Interviewer: The target is a bacterial HNH domain-containing protein: MANSWGIPKHIEDAVLERNLCCVYCGKKFGTERANKKSWEHIINDIRITTLSNIALCCVGCNASKGNKDLATWLHSENARKRGVTTETIADVIKVALDS

The starting nanobody is: QWQLVESGGGLVQAGGSLRLSCTASGRGGRILLDGWYRQTAGNEREWVAFIFNSGEAHYADSVKGRFTISRDNAKNTVYLQMNSLKPEDTAVYYCAREVRDFERNIRETYWGQGTPVTVSS

A model of the two together, with the target as the first chain:
């Protein structure tokens, strides 16, 4: 629902090759429930389908973050419990925080 | 507003090299990343490489180890060094720049007109 409908193919392809691990916790994606990938709008606005705003994260991080502000969530206890640190986040997340 | 102009395309034999340049002019927003795409007739545009404002670069599997993206901020120019070219690399190459508009909090992508590359066997 969150991706192939509104995400241009060249963005989808780039993100699939860029994000082999969860952009938040750094865990490698797989077929098991705990490490399944999900599409993430970093700014929680489905109209923003650019390469800088679309990423892949695990289902658990997606659910934990929900529609919360990125910086607020990253400093939350829930993010910390998932192993999310300034050292685990992908560069696309670091770019989003700098903006 | 940004305007992007690609250059450096042309005809080259397989195994050869080309260096594409993308010179950006204008202003507006915060630059987030620059990238290269390519397109052949009748097909969708294909991602080739991106470089984030941090300097981190990413490549499509089909070009890894052969292509290198780089940026010269002083010249407002992004490069794609293409080595070990194959006939399959034949395409029109486009550069793109993503920016964040500070006032509207939106993302915008600016595209060049493209530069043709032909790799003969």
């Amino acid at each position: 629902m969150a991706n192939s409908w509104g995400i241009p193919k060249h963005i989808e392809d780039a993100v699939l090759e860029r994000n082999l691990c969860c952009v938040y916790c750094g865990k490698k994606f797989g077929t098991e429930r705990a490490n399944k990938k999900s599409w993430e709008h970093i700014i929680n606005d489905i109209r923003i389908t650019t390469l800088s705003n679309i990423a892949l994260c695990c289902v658990g991080c997606n659910a934990s973050k929900g529609n919360k502000d990125l910086a607020t969530w990253l400093h939350s206890e829930n993010a910390r419990k998932r192993g999310v640190t300034t050292e685990t986040i992908a560069d696309v997340i670091k770019v989003a925080l700098d903006s | 507003q940004w305007q992007l102009v690609e250059s450096g395309g042309g005809l080259v034999q397989a195994g050869g090299s080309l260096r594409l340049s993308c010179t950006a002019s204008g202003r507006g927003g915060r630059i987030l990343l620059d990238g290269w795409y390519r397109q052949t007739a009748g097909n969708e545009r294909e991602w080739v490489a991106f470089i984030f404002n941090s300097g981190e670069a990413h490549y499509a599997d089909s070009v890894k180890g052969r292509f290198t993206i780089s940026r010269d901020n002083a010249k407002n120019t992004v490069y794609l060094q293409m080595n070990s070219l194959k006939p399959e690399d034949t395409a029109v190459y486009y550069c793109a720049r993503e920016v964040r508009d500070f006032e509207r909090n939106i993302r915008e992508t600016y595209w060049g007109q493209g530069t043709p590359v032909t790799v003969s066997s």

All structures and binding effects discussed here are computed predictions, not experimental measurements.

Numbering each chain sequentially, what does the binder mutation Asn105→Met do? This CDR3 asparagine only grazes target Ile43 and Ile48.

Designer: Predicted binding is essentially unchanged, so the start remains the parent sequence. Methionine just brushes target Ile43, probably burying too little surface for its hydrophobicity to matter.

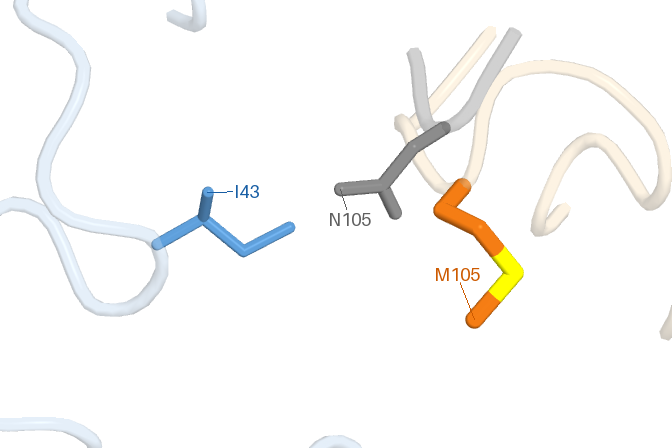
Asn105→Met beside target Ile43, with the old side chain gray, the new one orange and target residues blue. In every panel, a dashed line is a polar contact in that particular model; the text follows the consensus of the predictions, so the two can differ.

Interviewer: What about Ser54→Thr with Glu98→Asp? In CDR2, Ser54 grazes target Asp91. In CDR3, Glu98 hydrogen-bonds to the target loop of Thr50, Leu51 and Ser52.

Designer: This variant is predicted to bind better and becomes the parent sequence. The shorter aspartate lets go of target Thr50 but still bonds to Leu51 and Ser52, while binder Thr54 lightly touches target Val95. Either mutation could be responsible.

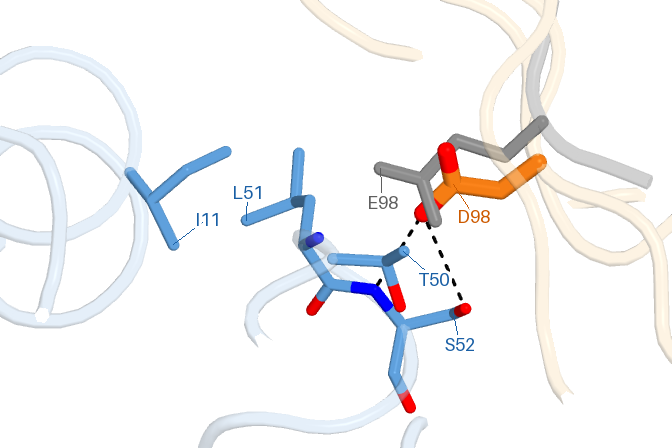
Glu98→Asp with target Thr50, Leu51 and Ser52.

Interviewer: And Asn53→Leu with Arg107→Leu? The binder's Asn53, in CDR2, skims target Val95. Arg107, in CDR3, lies against target Ile43, Ser52 and Asn53, bonding to the Ser52 backbone.

Designer: The pair is predicted to be harmless, but brings no gain and is not kept. Leu53 remains peripheral, and Leu107 trades the hydrogen bond for contact with target Thr50. Gains and losses may cancel.

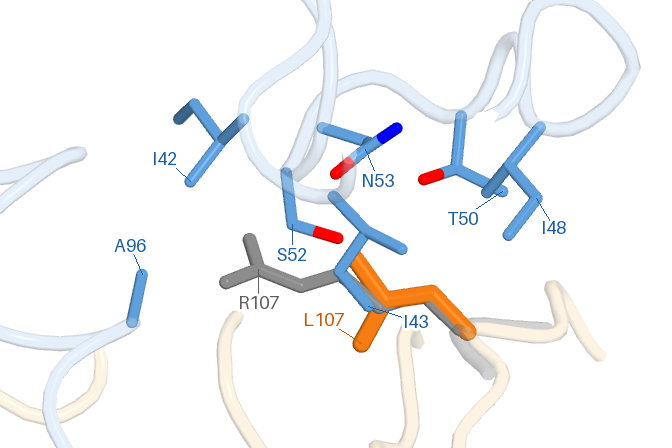
Arg107→Leu among target Ile43, Thr50, Ser52 and Asn53.

Interviewer: How does Arg107→Ile fare alone, on that same patch?

Designer: Predicted binding is improved, and the mutation joins the parent sequence. Isoleucine gives up the backbone bond and rests on target Ile43, Thr50 and Asn53, while binder Thr54 gains a hydrogen bond to target Asp91. A compact hydrophobic group seems to suit this partly nonpolar patch better than a long, charged one.

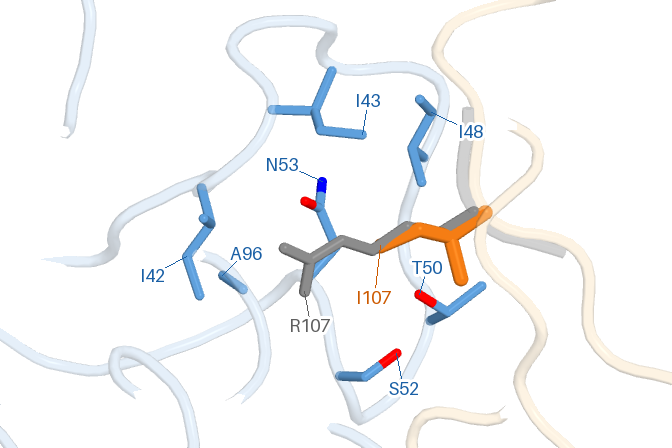
Arg107→Ile among target Ile43, Thr50, Ser52 and Asn53.

Interviewer: Take Asp98→Gln with Asn105→Ile. The binder's Asp98 bonds to both the side chain and backbone of target Ser52, while Asn105 skirts target Ile43 and Ile48.

Designer: Together they are predicted to be very harmful, and the complex cannot be modelled reliably. I suspect the loss of the carboxylate that holds target Ser52, since position 105 tolerates methionine, but isoleucine there could contribute.

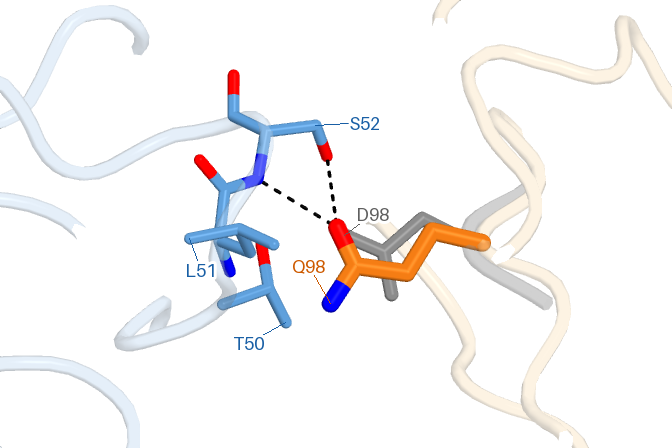
Binder Asp98→Gln near target Thr50, Leu51 and Ser52.

Interviewer: What happens with Phe52→Ile and Arg100→Asn? The CDR2 phenylalanine contacts target Arg18, Asp91, Val92 and Val95, and the CDR3 arginine leans on target Ile43.

Designer: Predicted binding is greatly reduced. Of those four target partners, Ile52 keeps only Asp91, and Asn100 merely brushes target Ala96. Isoleucine probably cannot span the helical surface that the ring covers, though both mutations may carry a cost.

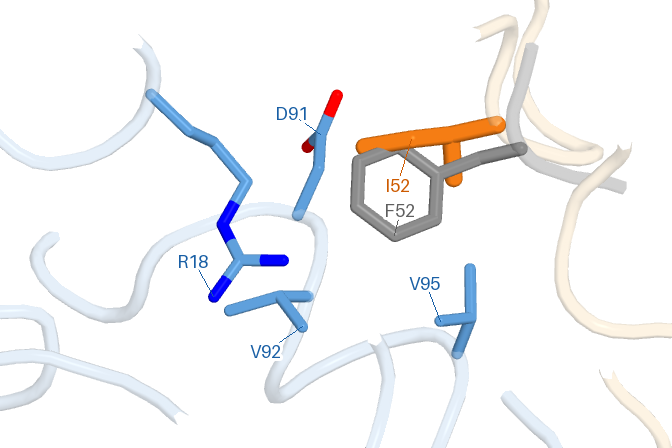
Phe52→Ile facing target Arg18, Asp91, Val92 and Val95.

Interviewer: And Arg100→Tyr alone, at that contact with target Ile43?

Designer: It is predicted to bind worse. Tyrosine still meets Ile43, so the local contact does not explain it. Elsewhere, binder Thr54 loses its bond to target Asp91 and binder His58 leaves target Arg18, which may reflect a small shift in the pose.

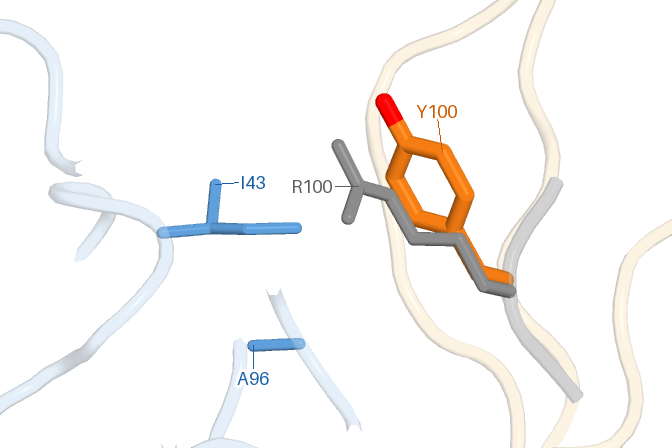
Arg100→Tyr with target Ile43 and Ala96.

Interviewer: Consider Asn53→Ser with Ile106→Thr. The binder's Asn53 now rests on target Val95, and Ile106, in CDR3, on target Ile48.

Designer: The combination is predicted to be helpful, and both enter the parent sequence. Each new side chain touches the target only lightly, but binder Leu32 gains contact with target Val95, and binder Thr54 settles against target Asp91. Smaller residues may let their neighbours sit closer, although neither mutation can be credited separately.

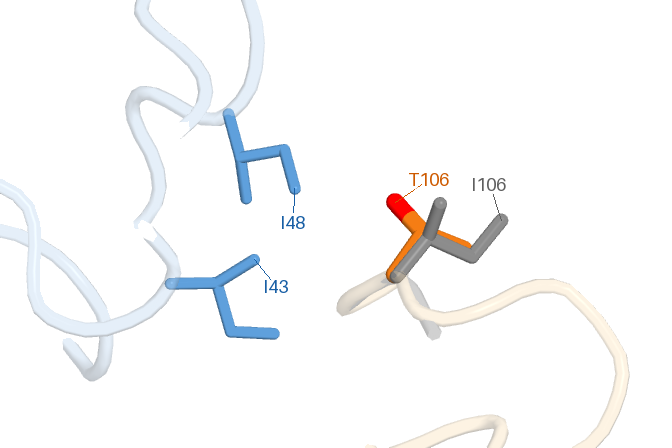
Ile106→Thr beside target Ile43 and Ile48.

Interviewer: Further along CDR3, what of Glu108→Asp with Thr109→Val? Glu108 has no lasting target contact, and Thr109 hardly reaches target Thr50.

Designer: Predicted binding is about the same, so the parent sequence stands. Val109 sits more firmly on target Thr50, while Asp108 still has no partner. These positions may be too peripheral for such conservative mutations to matter.

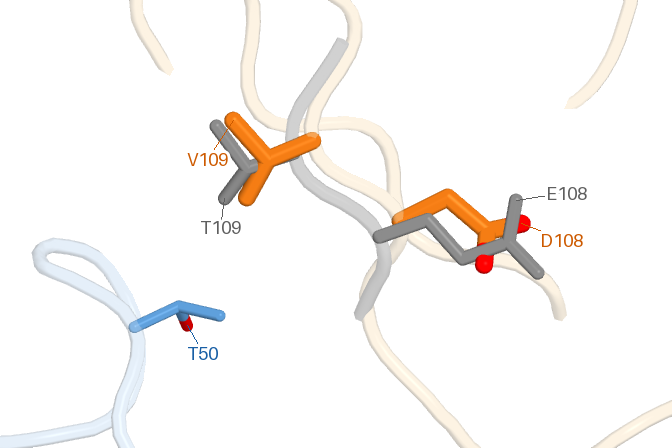
Thr109→Val and Glu108→Asp with target Thr50.

Interviewer: What if Asp98→Glu restores the binder's original residue opposite target Ser52?

Designer: That is predicted to be harmless, with no advantage, so aspartate stays. Glutamate keeps the bonds to Ser52 and also reaches target Thr50 and Leu51. Either acid appears to serve, which hints that Ser54→Thr mattered in the earlier pair, though the surrounding sequence now differs.

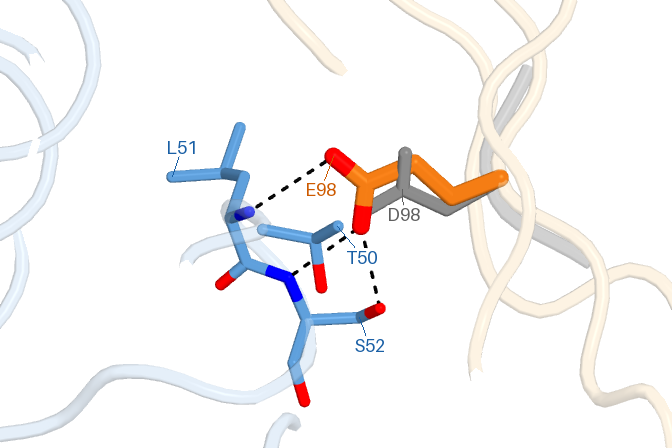
Binder Asp98→Glu near target Thr50, Leu51 and Ser52.

Interviewer: How about Phe52→Met with Thr54→His? Phe52 covers target Arg18, Asp91, Val92 and Val95, and Thr54 bonds to that same Asp91.

Designer: This variant is predicted to bind worse. His54 preserves the hydrogen bond, but Met52 only skims the two target valines. A flexible chain is probably a poor substitute for the broad ring, although histidine may share the blame.

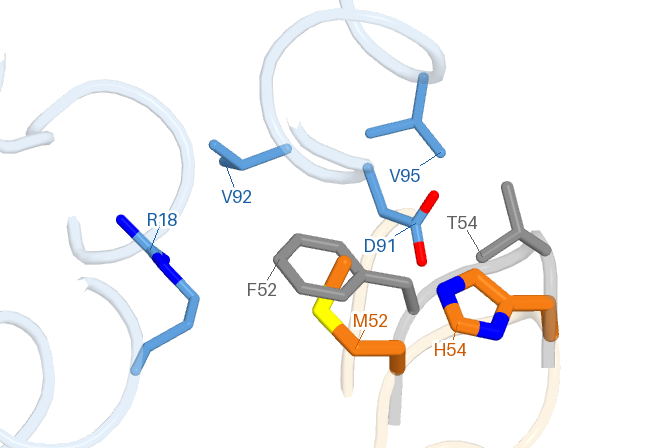
Phe52→Met and Thr54→His facing target Arg18, Asp91, Val92 and Val95.

Interviewer: And Phe52→Tyr with Asp98→Thr, altering that ring and the binder acid that holds target Ser52?

Designer: Predicted binding is sharply reduced, with no dependable pose to inspect. Threonine lacks the acid's charge and reach, and tyrosine's hydroxyl could be awkward to bury near the target valines. These possibilities cannot be separated here.

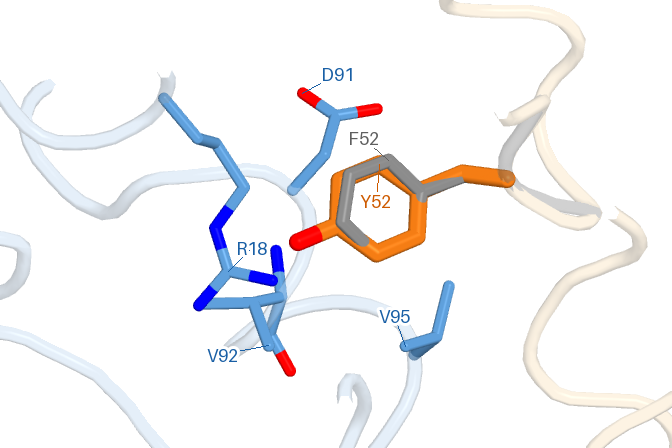
Phe52→Tyr overlaid on the parent sequence's pose, with target Arg18, Asp91, Val92 and Val95.

Interviewer: What comes of Arg30→Ser with Asp98→Leu? In CDR1, Arg30 bonds to the backbone of target Leu97 and forms a salt bridge with the target's own Asp98. The binder's Asp98 holds target Ser52.

Designer: They are predicted to be severely harmful, and no convincing arrangement emerges. Serine cannot form the salt bridge, and leucine's side chain cannot accept hydrogen bonds, so two polar attachments are plausibly lost together.

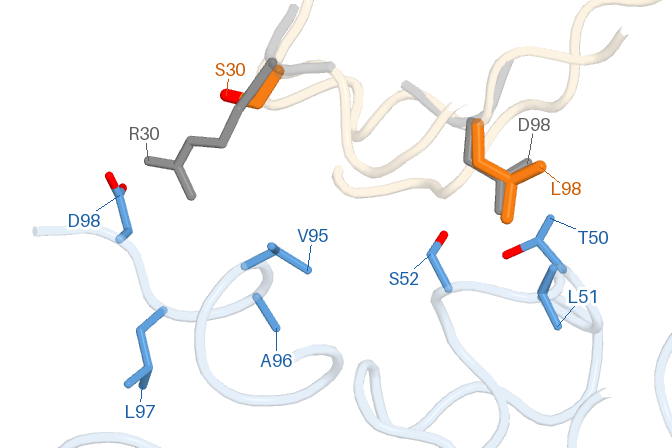
Binder Arg30→Ser and Asp98→Leu overlaid on the parent sequence's pose, with target Ser52, Leu97 and Asp98.

Interviewer: What about Glu56→His with Ile107→Tyr? Glu56, in CDR2, lies against the similarly charged target Asp91, and Ile107 rests on target Ile43, Thr50 and Asn53.

Designer: The variant is predicted to bind far worse. Its placement is too uncertain to read contacts from. Two new rings might crowd the interface, but this pair alone cannot show which matters.

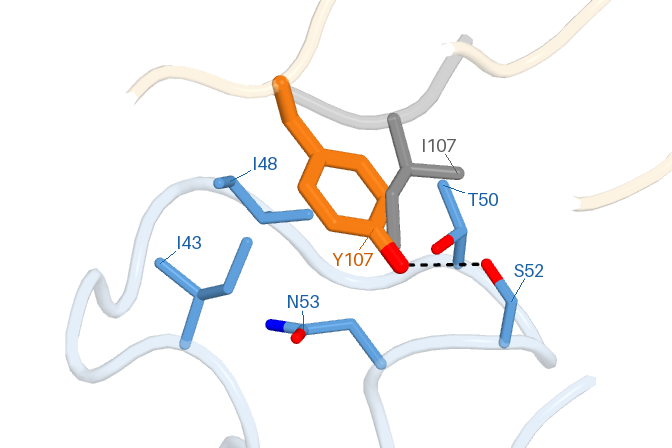
Ile107→Tyr near target Ile43, Ile48, Thr50, Ser52 and Asn53.

Interviewer: And Leu33→Met with Phe52→Lys? Leu33, in CDR1, contacts target Leu51 and Ser52, while Phe52 spans the patch around target Arg18 and Val92.

Designer: Predicted binding is heavily reduced, again without a trustworthy pose. Lysine would put a positive charge beside the target's arginine and valines, a likely penalty even with target Asp91 nearby. The methionine's share is unknown.

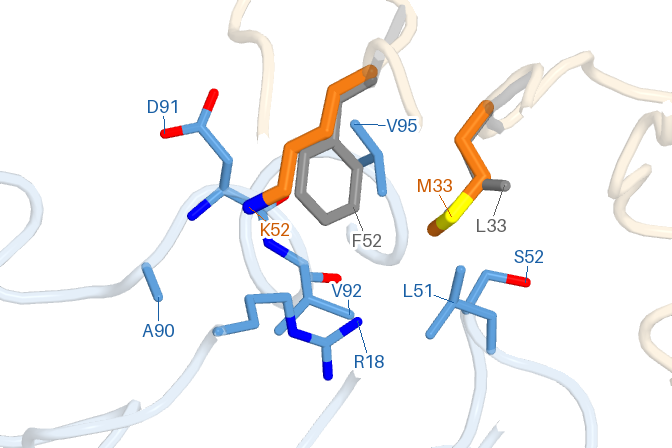
Phe52→Lys and Leu33→Met overlaid on the parent sequence's pose, with target Arg18, Leu51, Ser52 and Val92.

Interviewer: What does Glu56→Lys do, reversing the charge next to target Asp91?

Designer: It leaves predicted binding practically unchanged and is not carried forward. Lysine touches Asp91 and removes the like-charge pairing, but forms no salt bridge. The original repulsion may be mild, perhaps because water screens it.

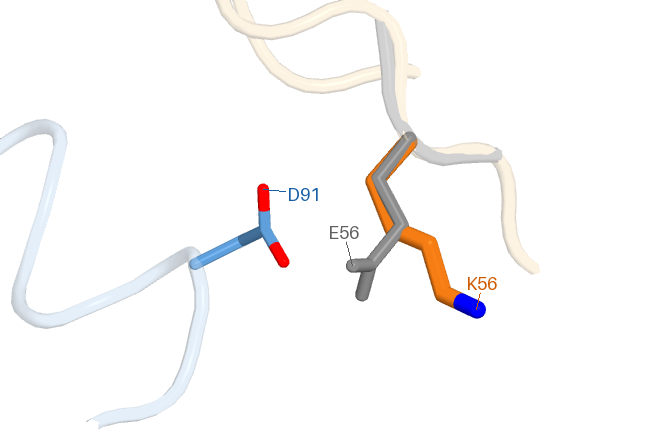
Glu56→Lys beside target Asp91.

Interviewer: How does Ile107→Tyr behave by itself, where isoleucine meets target Ile43, Thr50 and Asn53?

Designer: It is predicted to be harmful, though less so than alongside Glu56→His. Tyrosine keeps those partners and adds target Ser52, so lost contacts are not the explanation. The site may simply fit a compact side chain more comfortably.

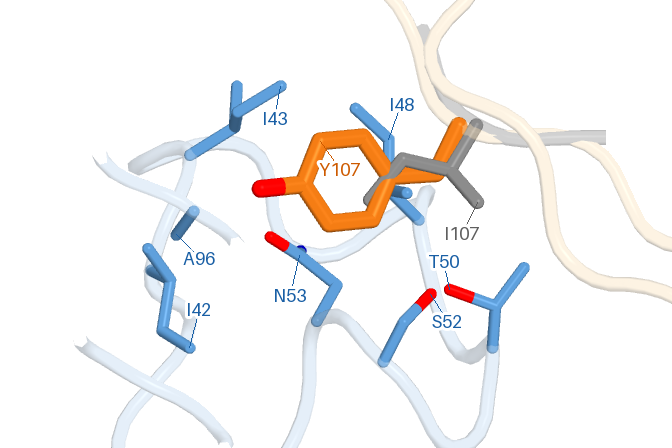
Ile107→Tyr among target Ile43, Thr50, Ser52 and Asn53.

Interviewer: What about Phe50→Arg with Tyr59→Phe, both in CDR2? Phe50 lies against target Arg18 and Leu51, and Tyr59 grazes target Glu17.

Designer: That variant is predicted to bind much worse. Arg50 keeps both partners but brings its positive charge close to target Arg18, and Phe59 makes no stable contact. Binder Phe52 also loses target Arg18, while framework Trp47 loses target Asp13 and Glu17. Repulsion is the likeliest cause, though it is not isolated.

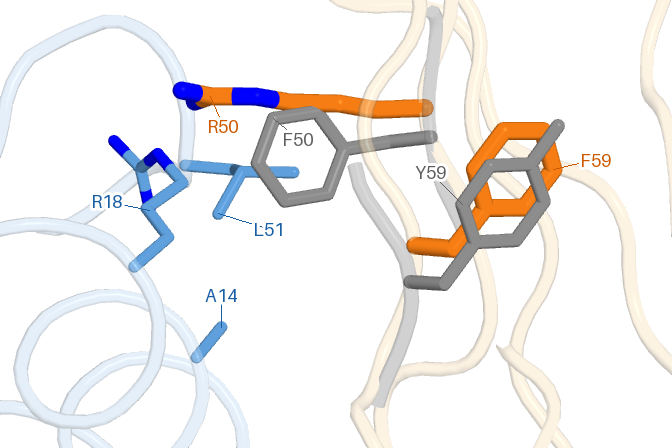
Phe50→Arg and Tyr59→Phe with target Ala14, Arg18 and Leu51.

Interviewer: Which sequence comes out best overall?

Designer: The one carrying Asn53→Ser, Ser54→Thr, Glu98→Asp, Ile106→Thr and Arg107→Ile. It has a confidently modelled interface and is predicted to bind far better than the start: QWQLVESGGGLVQAGGSLRLSCTASGRGGRILLDGWYRQTAGNEREWVAFIFSTGEAHYADSVKGRFTISRDNAKNTVYLQMNSLKPEDTAVYYCARDVRDFERNTIETYWGQGTPVTVSS

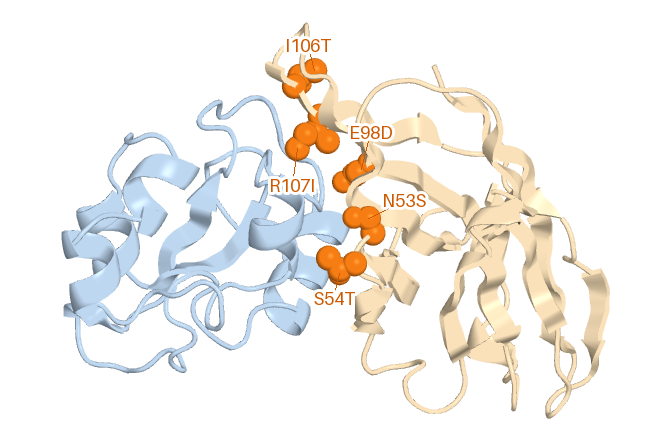
The whole final complex, with the target pale blue, the binder pale orange and side chains that differ from the start as orange spheres.

Interviewer: So what does this target want from a binder?

Designer: The predictions favor phenylalanines at binder positions 50 and 52, covering target Arg18 and the nearby Leu51, Val92 and Val95. They also favor an acid at binder position 98, either aspartate or glutamate, to hydrogen-bond with target Ser52. Every variant lacking one of these features is predicted to bind worse, although each also carries a second mutation.

Single mutations give cleaner evidence around target Ile43. There, isoleucine is preferred to arginine or tyrosine at binder position 107, and arginine to tyrosine at 100. Small polar residues at binder positions 53 and 106 are favored as a pair.

In the modelled complex, binder Thr54 bonds to target Asp91, binder Arg30 pairs with target Asp98, and the binder's Leu32, Leu33 and Trp47 add packing. Binder positions 56, 105, 108 and 109 tolerate some variation. The predictions argue against positive charge near target Arg18, a bulky ring at binder position 107, and an uncharged side chain at binder position 98.